Biochemist: The site on this biliverdin-producing heme oxygenase from Erythrobacteraceae mixes hydrophobic side chains with several glutamates. How can a nanobody cover the greasy parts without stranding those charges away from water?

The target sequence is: MSESLEPDRSKERRRQTLRLHLRGATAALHDRLDTAMRPPEDWRARGEYVRFLTTQYEARVPIEKWLFENAPEELTPPEQSPLLAHDIAALGAQLPARRVEFALKDKGDASMLGAAWVLAGSSLGNRAMLHDMRRVLPDQNQWPAAFLSSTAMTEFWQGLRPALEAPASVHDEELAEQAARQIFDHFLAVADAMRPQDRVEQTQ

The starting nanobody is: EVQLVESGGGLVQAGGSLRLSCVASGITKRLGAMAWYRQPPGNERDWVATIGNGEIFYADSVKGRFTVSRDNAKNTLYLQMNSLEPEDTATYYCWDYMRDIWGQGTLVTVSS

The two are predicted to dock like this:
């Protein structure tokens, strides 16, 4: 997740774009997620890259399926799980067989926007990770990188910005925040379950 | 409810071509990412091709011979199979990534 800009205007009423509200309200969860979903320490290690991709896949599949079915088109994130499945298969690994279920508590547009915000933001660092992988290990530039190299989520983020950069009602802020917390909690639960002793052989 | 129905299978000589179709019915939104799989007799189901958000991927064994496409107006996924070989003999299935549903399959037999 990118570094956020702090408001510093003491003379104005606190302007709370939805994005600033969400970022402030979920900062602790964001920090925990960055730790739990950290990239490989050694990009040369195929097994670490496979673990990173499979954790992303397990986390994203149930969320993507639910949002695809339930969200309006403009709030439905582009599917990342087929890209992850492609990369995992190209590395000779198997897809996880078990998935944690997901559903937002509220199906309103504010909730969908909060969930979409987390998902779009979760991919903004992908290009930096791709650069790190290619710079550190030039021979490893041949790792399959459909997930890390996709621009679809960046384009989706741009489409969300008009709503994210506008104020929202207190009610809509609360709904979006609740949904964002659900997404963070889901990713954290998957990351906890994917620790090495918890994995078993999985097939698709 | 959404259902997938494959068609276009049959018996073909080695070197021949077939075009498979997968028609989705009951669609209330759009088709998302879709895939073709195949199951050779007595074997596991193997991935063949994926069509997603503008990305298309093929298994190495079919690259250059098979082409996946879709017609969103008809909610139909296609697999054009050229230069068929006996090892392409299998039941071919389409799969909807987001709905996690399979079709019933269509049998392709390639004779030498």
């Amino acid at each position: 997740m990118s570094e956020s800009l702090e408001p510093d205007r003491s003379k104005e009423r606190r302007r709370q774009t939805l994005r600033l509200h969400l970022r402030g309200a979920t900062a602790a969860l964001h920090d925990r997620l960055d730790t739990a979903m950290r990239p490989p320490e050694d990009w040369r290690a195929r097994g670490e890259y496979v673990r990173f991709l499979t954790t992303q896949y397990e986390a994203r599949v149930p969320i993507e399926k639910w949002l695809f079915e339930n969200a309006p088109e403009e709030l439905t994130p582009p599917e990342q799980s087929p890209l992850l499945a492609h990369d995992i298969a190209a590395l000779g690994a198997q897809l996880p067989a078990r998935r944690v279920e997901f559903a937002l508590k509220d199906k309103g547009d504010a909730s969908m926007l909060g969930a979409a915000w987390v998902l779009a933001g979760s991919s903004l660092g992908n290009r930096a990770m791709l650069h790190d992988m290619r710079r550190v290990l030039p021979d490893q530039n041949q790792w399959p990188a459909a997930f890390l190299s996709s621009t679809a989520m960046t384009e989706f983020w741009q489409g969300l910005r008009p709503a994210l950069e506008a104020p929202a009602s207190v009610h809509d802020e609360e709904l979006a925040e609740q949904a964002a917390r659900q997404i963070f909690d889901h990713f954290l639960a998957v990351a906890d379950a994917m620790r090495p002793q918890d994995r078993v052989e999985q097939t698709q | 409810e959404v259902q997938l129905v494959e068609s276009g299978g049959g018996l073909v000589q080695a070197g021949g071509s077939l075009r498979l179709s997968c028609v989705a019915s009951g669609i209330t939104k759009r088709l998302g990412a879709m895939a073709w799989y195949r199951q050779p007799p007595g074997n596991e189901r193997d991935w063949v091709a994926t069509i997603g958000n503008g990305e298309i991927f093929y298994a190495d064994s079919v690259k250059g011979r098979f082409t996946v496409s879709r017609d969103n107006a008809k909610n139909t996924l296609y697999l054009q199979m050229n230069s068929l070989e006996p090892e392409d003999t299998a039941t071919y299935y389409c799969w909807d990534y987001m709905r996690d549903i399979w079709g019933q399959g269509t049998l392709v037999t390639v004779s030498s």

Structural biologist: All structures and binding outcomes here are computed, not measured. Numbering runs sequentially along each chain, with no antibody scheme. At the start, the binder's CDR1 loop meets target Phe68, Glu73 and Glu79, CDR2 covers target Leu83, and CDR3 lies against target Phe68 and Pro82.

Biochemist: What does F57H+R99K do?

Structural biologist: Predicted affinity falls. In CDR2, binder Phe57 rests against target Leu83, His86 and Ala146, while histidine keeps only Ala146. In CDR3, lysine merely grazes target Phe68, where arginine packs. Binder Lys29 and Arg30 also lose polar contacts. The effects of the two replacements cannot be separated, and neither is kept.

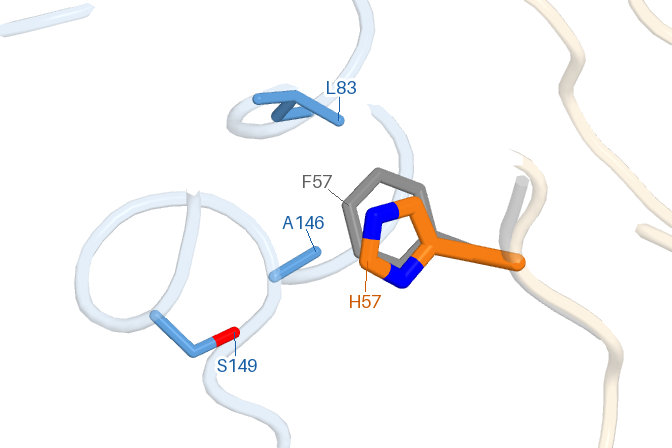
F57H near target Leu83, Ala146 and Ser149, with the old binder overlaid on the new pose, the old side chain gray, the new one orange and target residues blue. Throughout, dashed lines are the polar contacts of just the one model drawn; only those that persist from model to model count as bonds in the text.

Biochemist: And F57N on its own?

Structural biologist: It is computed to be unfavorable. The small amide only brushes target Leu83, probably leaving the phenyl ring's patch poorly covered. Despite new contacts elsewhere, binder Lys29 loses its hydrogen bond to target Thr76, and binder Arg30 its salt bridges to target Glu73 and Glu79.

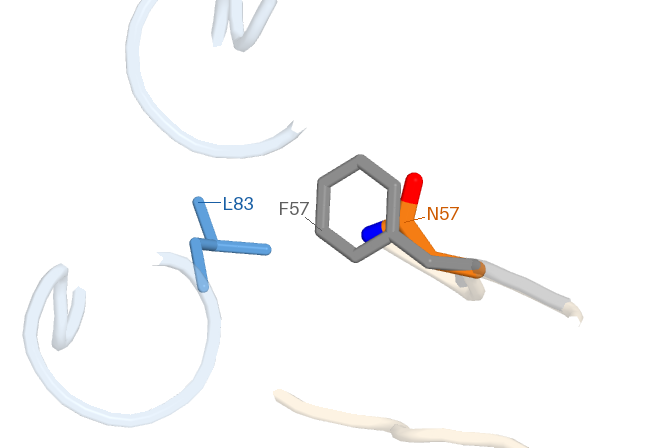
F57N beside target Leu83, with the old binder overlaid on the new pose.

Biochemist: How about F57T?

Structural biologist: Predicted affinity falls sharply. No reliable binding arrangement emerges, so there are no new contacts to interpret. A short, branched side chain plausibly cannot span target Leu83, His86 and Ala146.

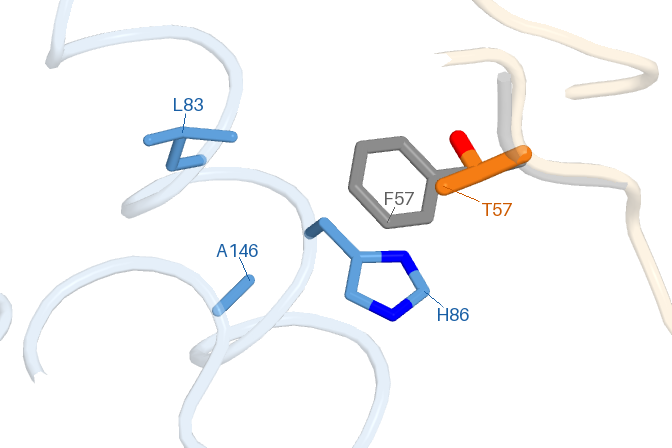
F57T placed on the earlier design's pose, near target Leu83, His86 and Ala146.

Biochemist: What happens with F57G?

Structural biologist: This too is computed to be strongly unfavorable, and the binder's placement is uncertain. Glycine removes the side chain that covers the patch and may loosen the backbone as well. The starting nanobody remains the best design so far.

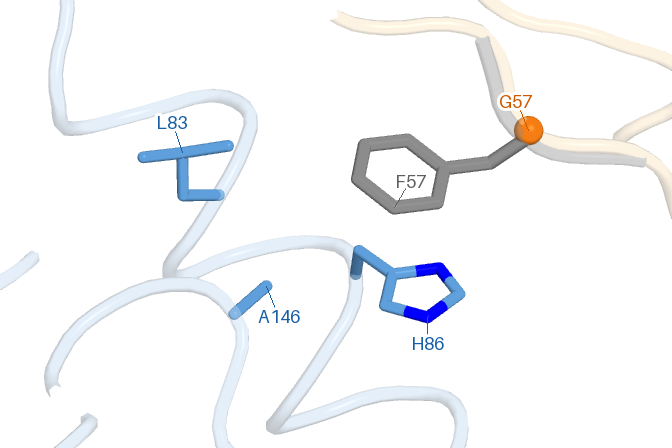
F57G placed on the earlier design's pose, beside target Leu83, His86 and Ala146.

Biochemist: What about Y97F, in CDR3?

Structural biologist: Predicted affinity rises, and the replacement is carried forward. Tyrosine lies against target Pro82, while phenylalanine contacts Ser81 as well. Binder Met98 gains packing with target Pro82, and binder Lys29 with target Glu73 and Thr76. Losing the hydroxyl may let the ring settle closer without burying a polar group.

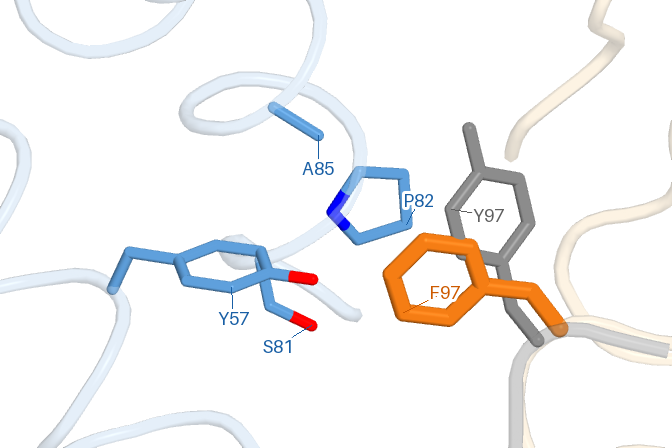
Y97F among target Tyr57, Ser81, Pro82 and Ala85.

Biochemist: And next door, M98E?

Structural biologist: Predicted affinity falls steeply, with no dependable model of the complex. Binder Met98 nestles among target Glu64, Lys65, Phe68, Glu79 and Pro82. A carboxylate there would probably repel the glutamates and be costly to strip of water, whereas methionine is neutral and flexible.

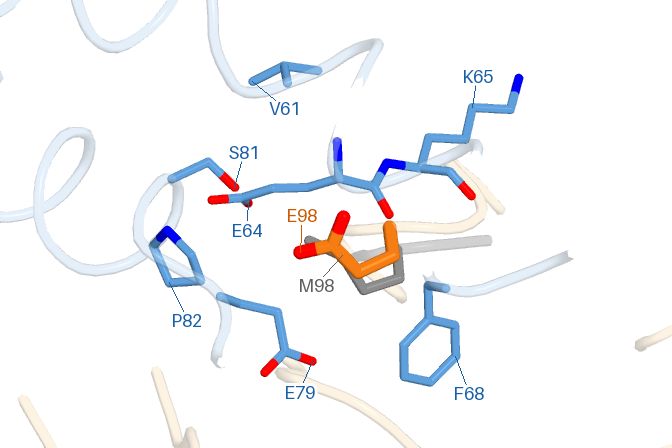
M98E amid target Glu64, Lys65, Phe68, Glu79 and Pro82.

Biochemist: How does G32P+G54K fare?

Structural biologist: The pair is computed to be favorable and joins Y97F in the best design so far. In CDR1, proline packs against target Phe68, which glycine hardly reaches. In CDR2, lysine forms a salt bridge with target Glu155 from a position that had no lasting contact. These gains apparently outweigh losses that include the polar links from binder Arg30 and Asn53 to target Glu79. This trial cannot credit either replacement alone.

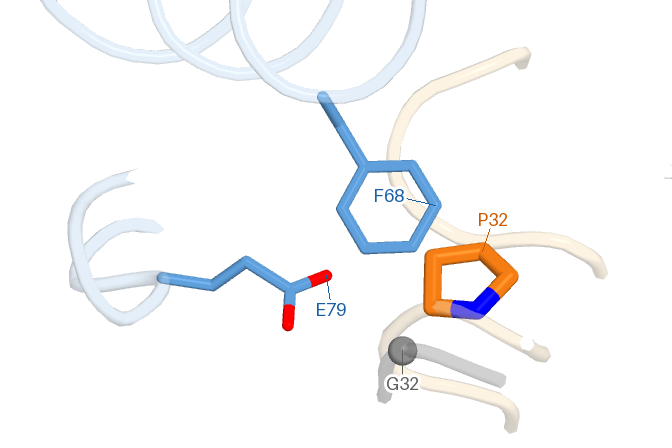
G32P beside target Phe68 and Glu79.

Biochemist: What does F57Y do on that background?

Structural biologist: Predicted affinity falls sharply. Tyrosine touches the same target residues as phenylalanine, Leu83, His86 and Ala146, so the contacts do not explain the result. A hydroxyl buried without a partner is one possibility.

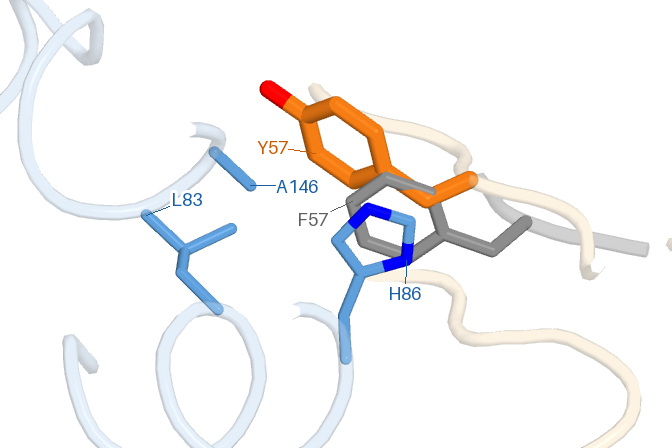
F57Y against target Leu83, His86 and Ala146.

Biochemist: And R30L, in CDR1?

Structural biologist: That is computed to be highly unfavorable. Binder Arg30 leans on target Phe68 and pairs with target Glu73, whereas leucine holds no consistent contact. Binder Lys29 also loses its hydrogen bonds to the target backbone, and binder Ala33 its bond to target Glu79. New packing by binder Leu31, Pro32 and Trp47 does not compensate, which suggests that arginine helps seat the whole loop.

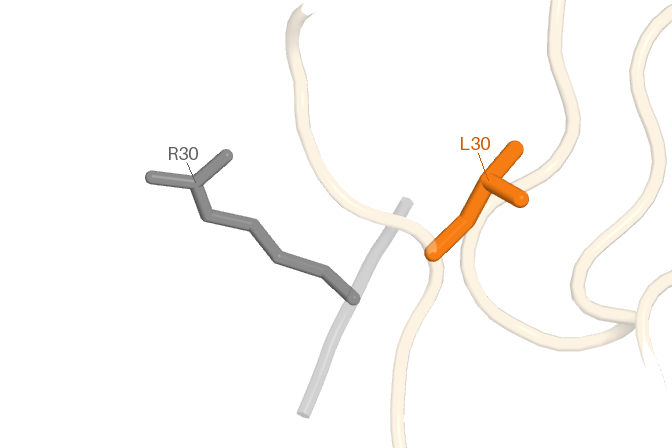
R30L with the old binder overlaid on the new pose and no target residue near enough to draw.

Biochemist: What comes of K29S+F57Y?

Structural biologist: A large fall in predicted affinity. In CDR1, binder Lys29 packs against target Phe68 and hydrogen-bonds to target Thr76 and the backbone of Phe68 and Ala71. The much shorter serine keeps none of this. Binder Tyr57 lacks the contact with target His86, and binder Arg30 and Arg99 lose salt bridges. Since F57Y alone is already very unfavorable in the predictions, serine's share is unclear.

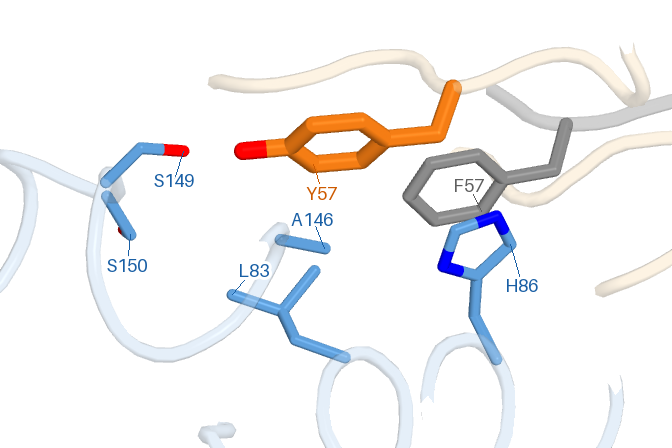
F57Y near target Leu83, His86, Ala146, Ser149 and Ser150.

Biochemist: How about K29V+R99Y?

Structural biologist: Predicted affinity again falls a long way. Valine still touches target Phe68, but its side chain cannot donate lysine's hydrogen bonds. Tyrosine keeps arginine's packing with target Lys65 while trading a salt bridge to target Glu69 for a hydrogen bond. Binder Arg30 also lets go of target Glu73. Removing two positive charges beside an acidic surface is a plausible cause, though neither replacement is isolated.

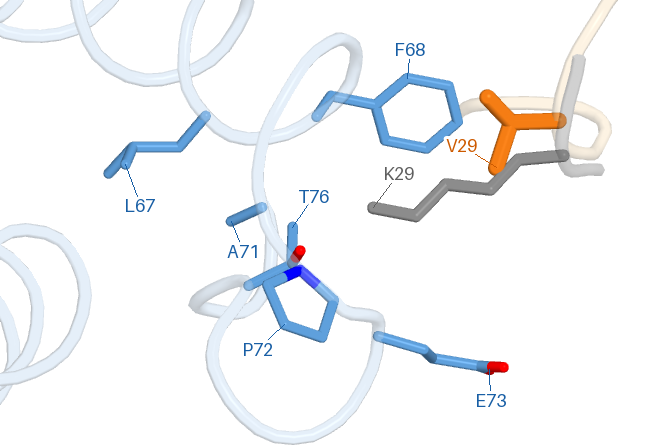
K29V near target Phe68, Ala71, Pro72, Glu73 and Thr76.

Biochemist: And L31T+P32L, both in CDR1?

Structural biologist: Together they are computed to be strongly unfavorable. Binder Leu31 only skims target Phe68, and threonine makes no persistent contact. Binder Leu32 keeps proline's contact with target Phe68 and adds Glu79. However, binder Lys29 loses its bond to the backbone of target Ala71, and binder Arg99 its bridge to target Glu69. A change in loop shape may outweigh the extra packing.

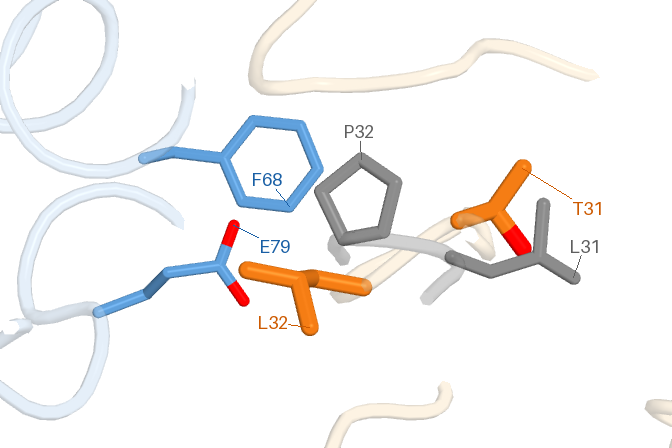
P32L and L31T beside target Phe68 and Glu79.

Biochemist: What does A33F do?

Structural biologist: Predicted affinity rises, making this the best design so far. Like alanine, this CDR1 phenylalanine hydrogen-bonds through its backbone to target Glu79 and touches target Pro82. It also packs against target Glu79 and Leu83, apparently filling unused space. Binder Arg30 regains its salt bridge to target Glu79, while binder Lys29 and Arg99 add contacts with target Pro72 and Phe68, respectively.

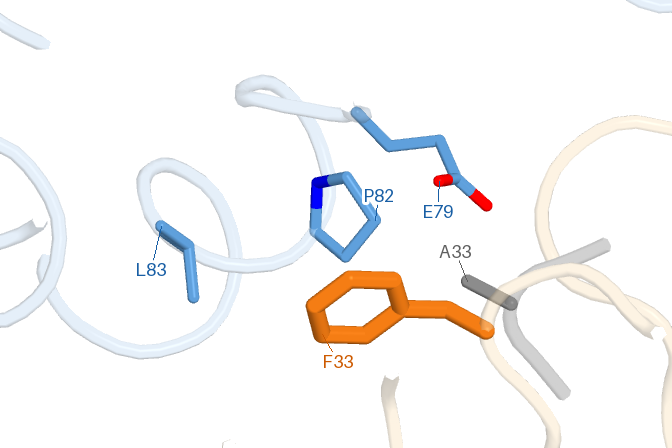
A33F against target Glu79, Pro82 and Leu83.

Biochemist: What about K54A+F57N, in CDR2?

Structural biologist: The combination is computed to be very unfavorable. Neither new residue stays in touch with the target, so both the salt bridge to target Glu155 and the packing over Leu83, His86 and Ala146 disappear. CDR1 loses contacts too. F57N lowers predicted affinity by itself in the starting design, but the cost of K54A is not isolated.

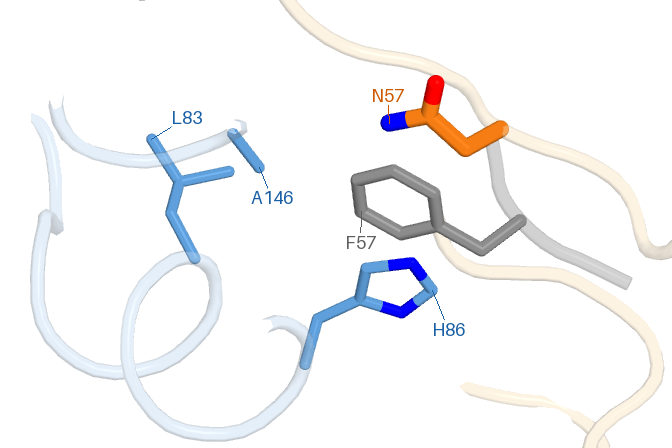
F57N near target Leu83, His86 and Ala146.

Biochemist: How does F33R turn out?

Structural biologist: Predicted affinity falls steeply, and no trustworthy pose is found. Although target Glu79 is close, arginine would also bring its charge against target Pro82 and Leu83, which probably suit a nonpolar neighbor such as alanine or phenylalanine.

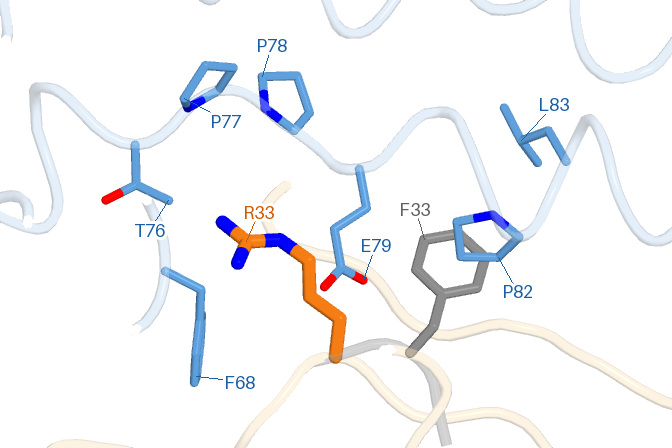
F33R among target Phe68, Pro78, Glu79, Pro82 and Leu83.

Biochemist: And P32I?

Structural biologist: It is computed to be strongly unfavorable. Isoleucine contacts target Glu79 instead of Phe68. Binder Lys29 loses target Pro72 and Thr76, and binder Arg30 its bridge to target Glu79, although binder Trp47 picks up target His86. Proline's compact, rigid ring may hold CDR1 in a shape that a bulkier side chain disturbs, which also fits the trial containing P32L.

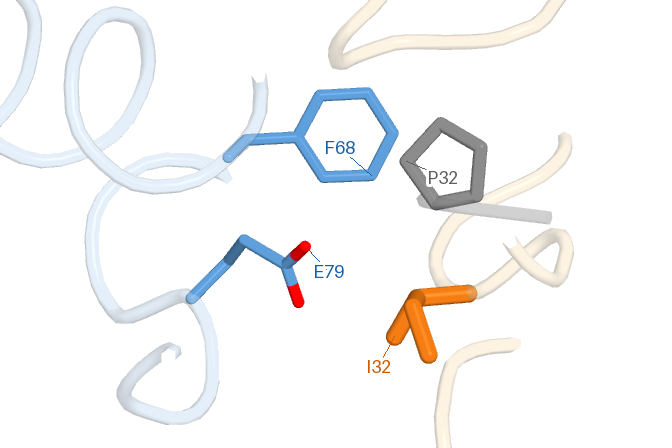
P32I beside target Phe68 and Glu79.

Biochemist: What happens with R30Q+E55Q?

Structural biologist: Predicted affinity falls sharply. Binder Gln30 scarcely reaches target Phe68 and Glu73 and, being neutral, cannot form arginine's salt bridges to Glu73 and Glu79. In CDR2, binder Gln55 rests on target Leu83 just as glutamate does. The contacts point toward position 30, in line with R30L, but a contribution from E55Q cannot be excluded.

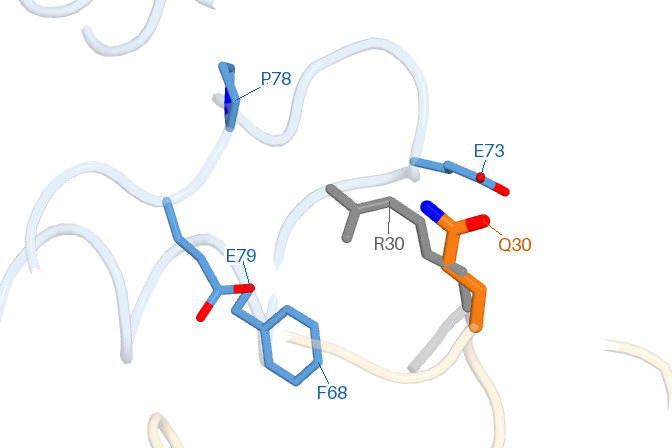
R30Q near target Phe68, Glu73, Pro78 and Glu79.

Biochemist: Where does that leave the design?

Structural biologist: The best overall carries G32P+A33F+G54K+Y97F. Its predicted affinity is far above that of the start, and its interface is modelled with confidence.

Its sequence is: EVQLVESGGGLVQAGGSLRLSCVASGITKRLPFMAWYRQPPGNERDWVATIGNKEIFYADSVKGRFTVSRDNAKNTLYLQMNSLEPEDTATYYCWDFMRDIWGQGTLVTVSS

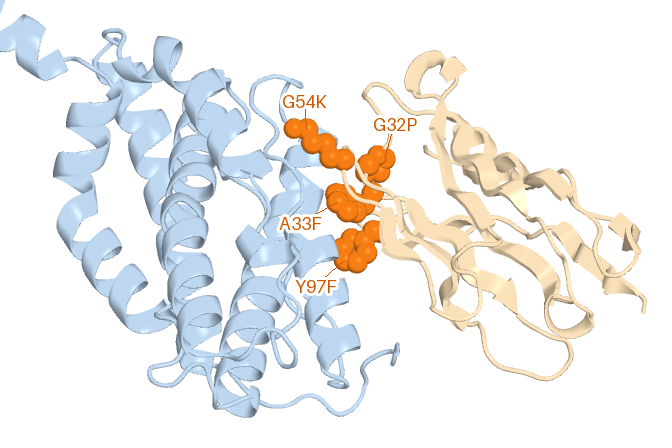
The whole final complex, with the target pale blue, the binder pale orange and the side chains that differ from the start as orange spheres.

Biochemist: So what does this target want from a binder?

Structural biologist: The predictions favor nonpolar cover for target Phe68, Pro82 and Leu83, flanked by long, positively charged side chains. On the binder, that means phenylalanine at 33, 57 and 97, neutral methionine at 98 and compact proline at 32. Binder Lys29 supplies hydrogen bonds to the target backbone and Thr76, binder Arg30 pairs with target Glu73 and Glu79, and binder Lys54 reaches target Glu155. The evidence for both lysines comes only from paired replacements.

The predictions argue against shrinking binder Phe57, having a hydroxyl on the ring at 57 or 97, putting a bulky branched residue at 32, or removing the positive charges from CDR1. They also disfavor arginine at 33 and glutamate at 98, where uncharged packing appears to suit the target even with an opposite charge nearby.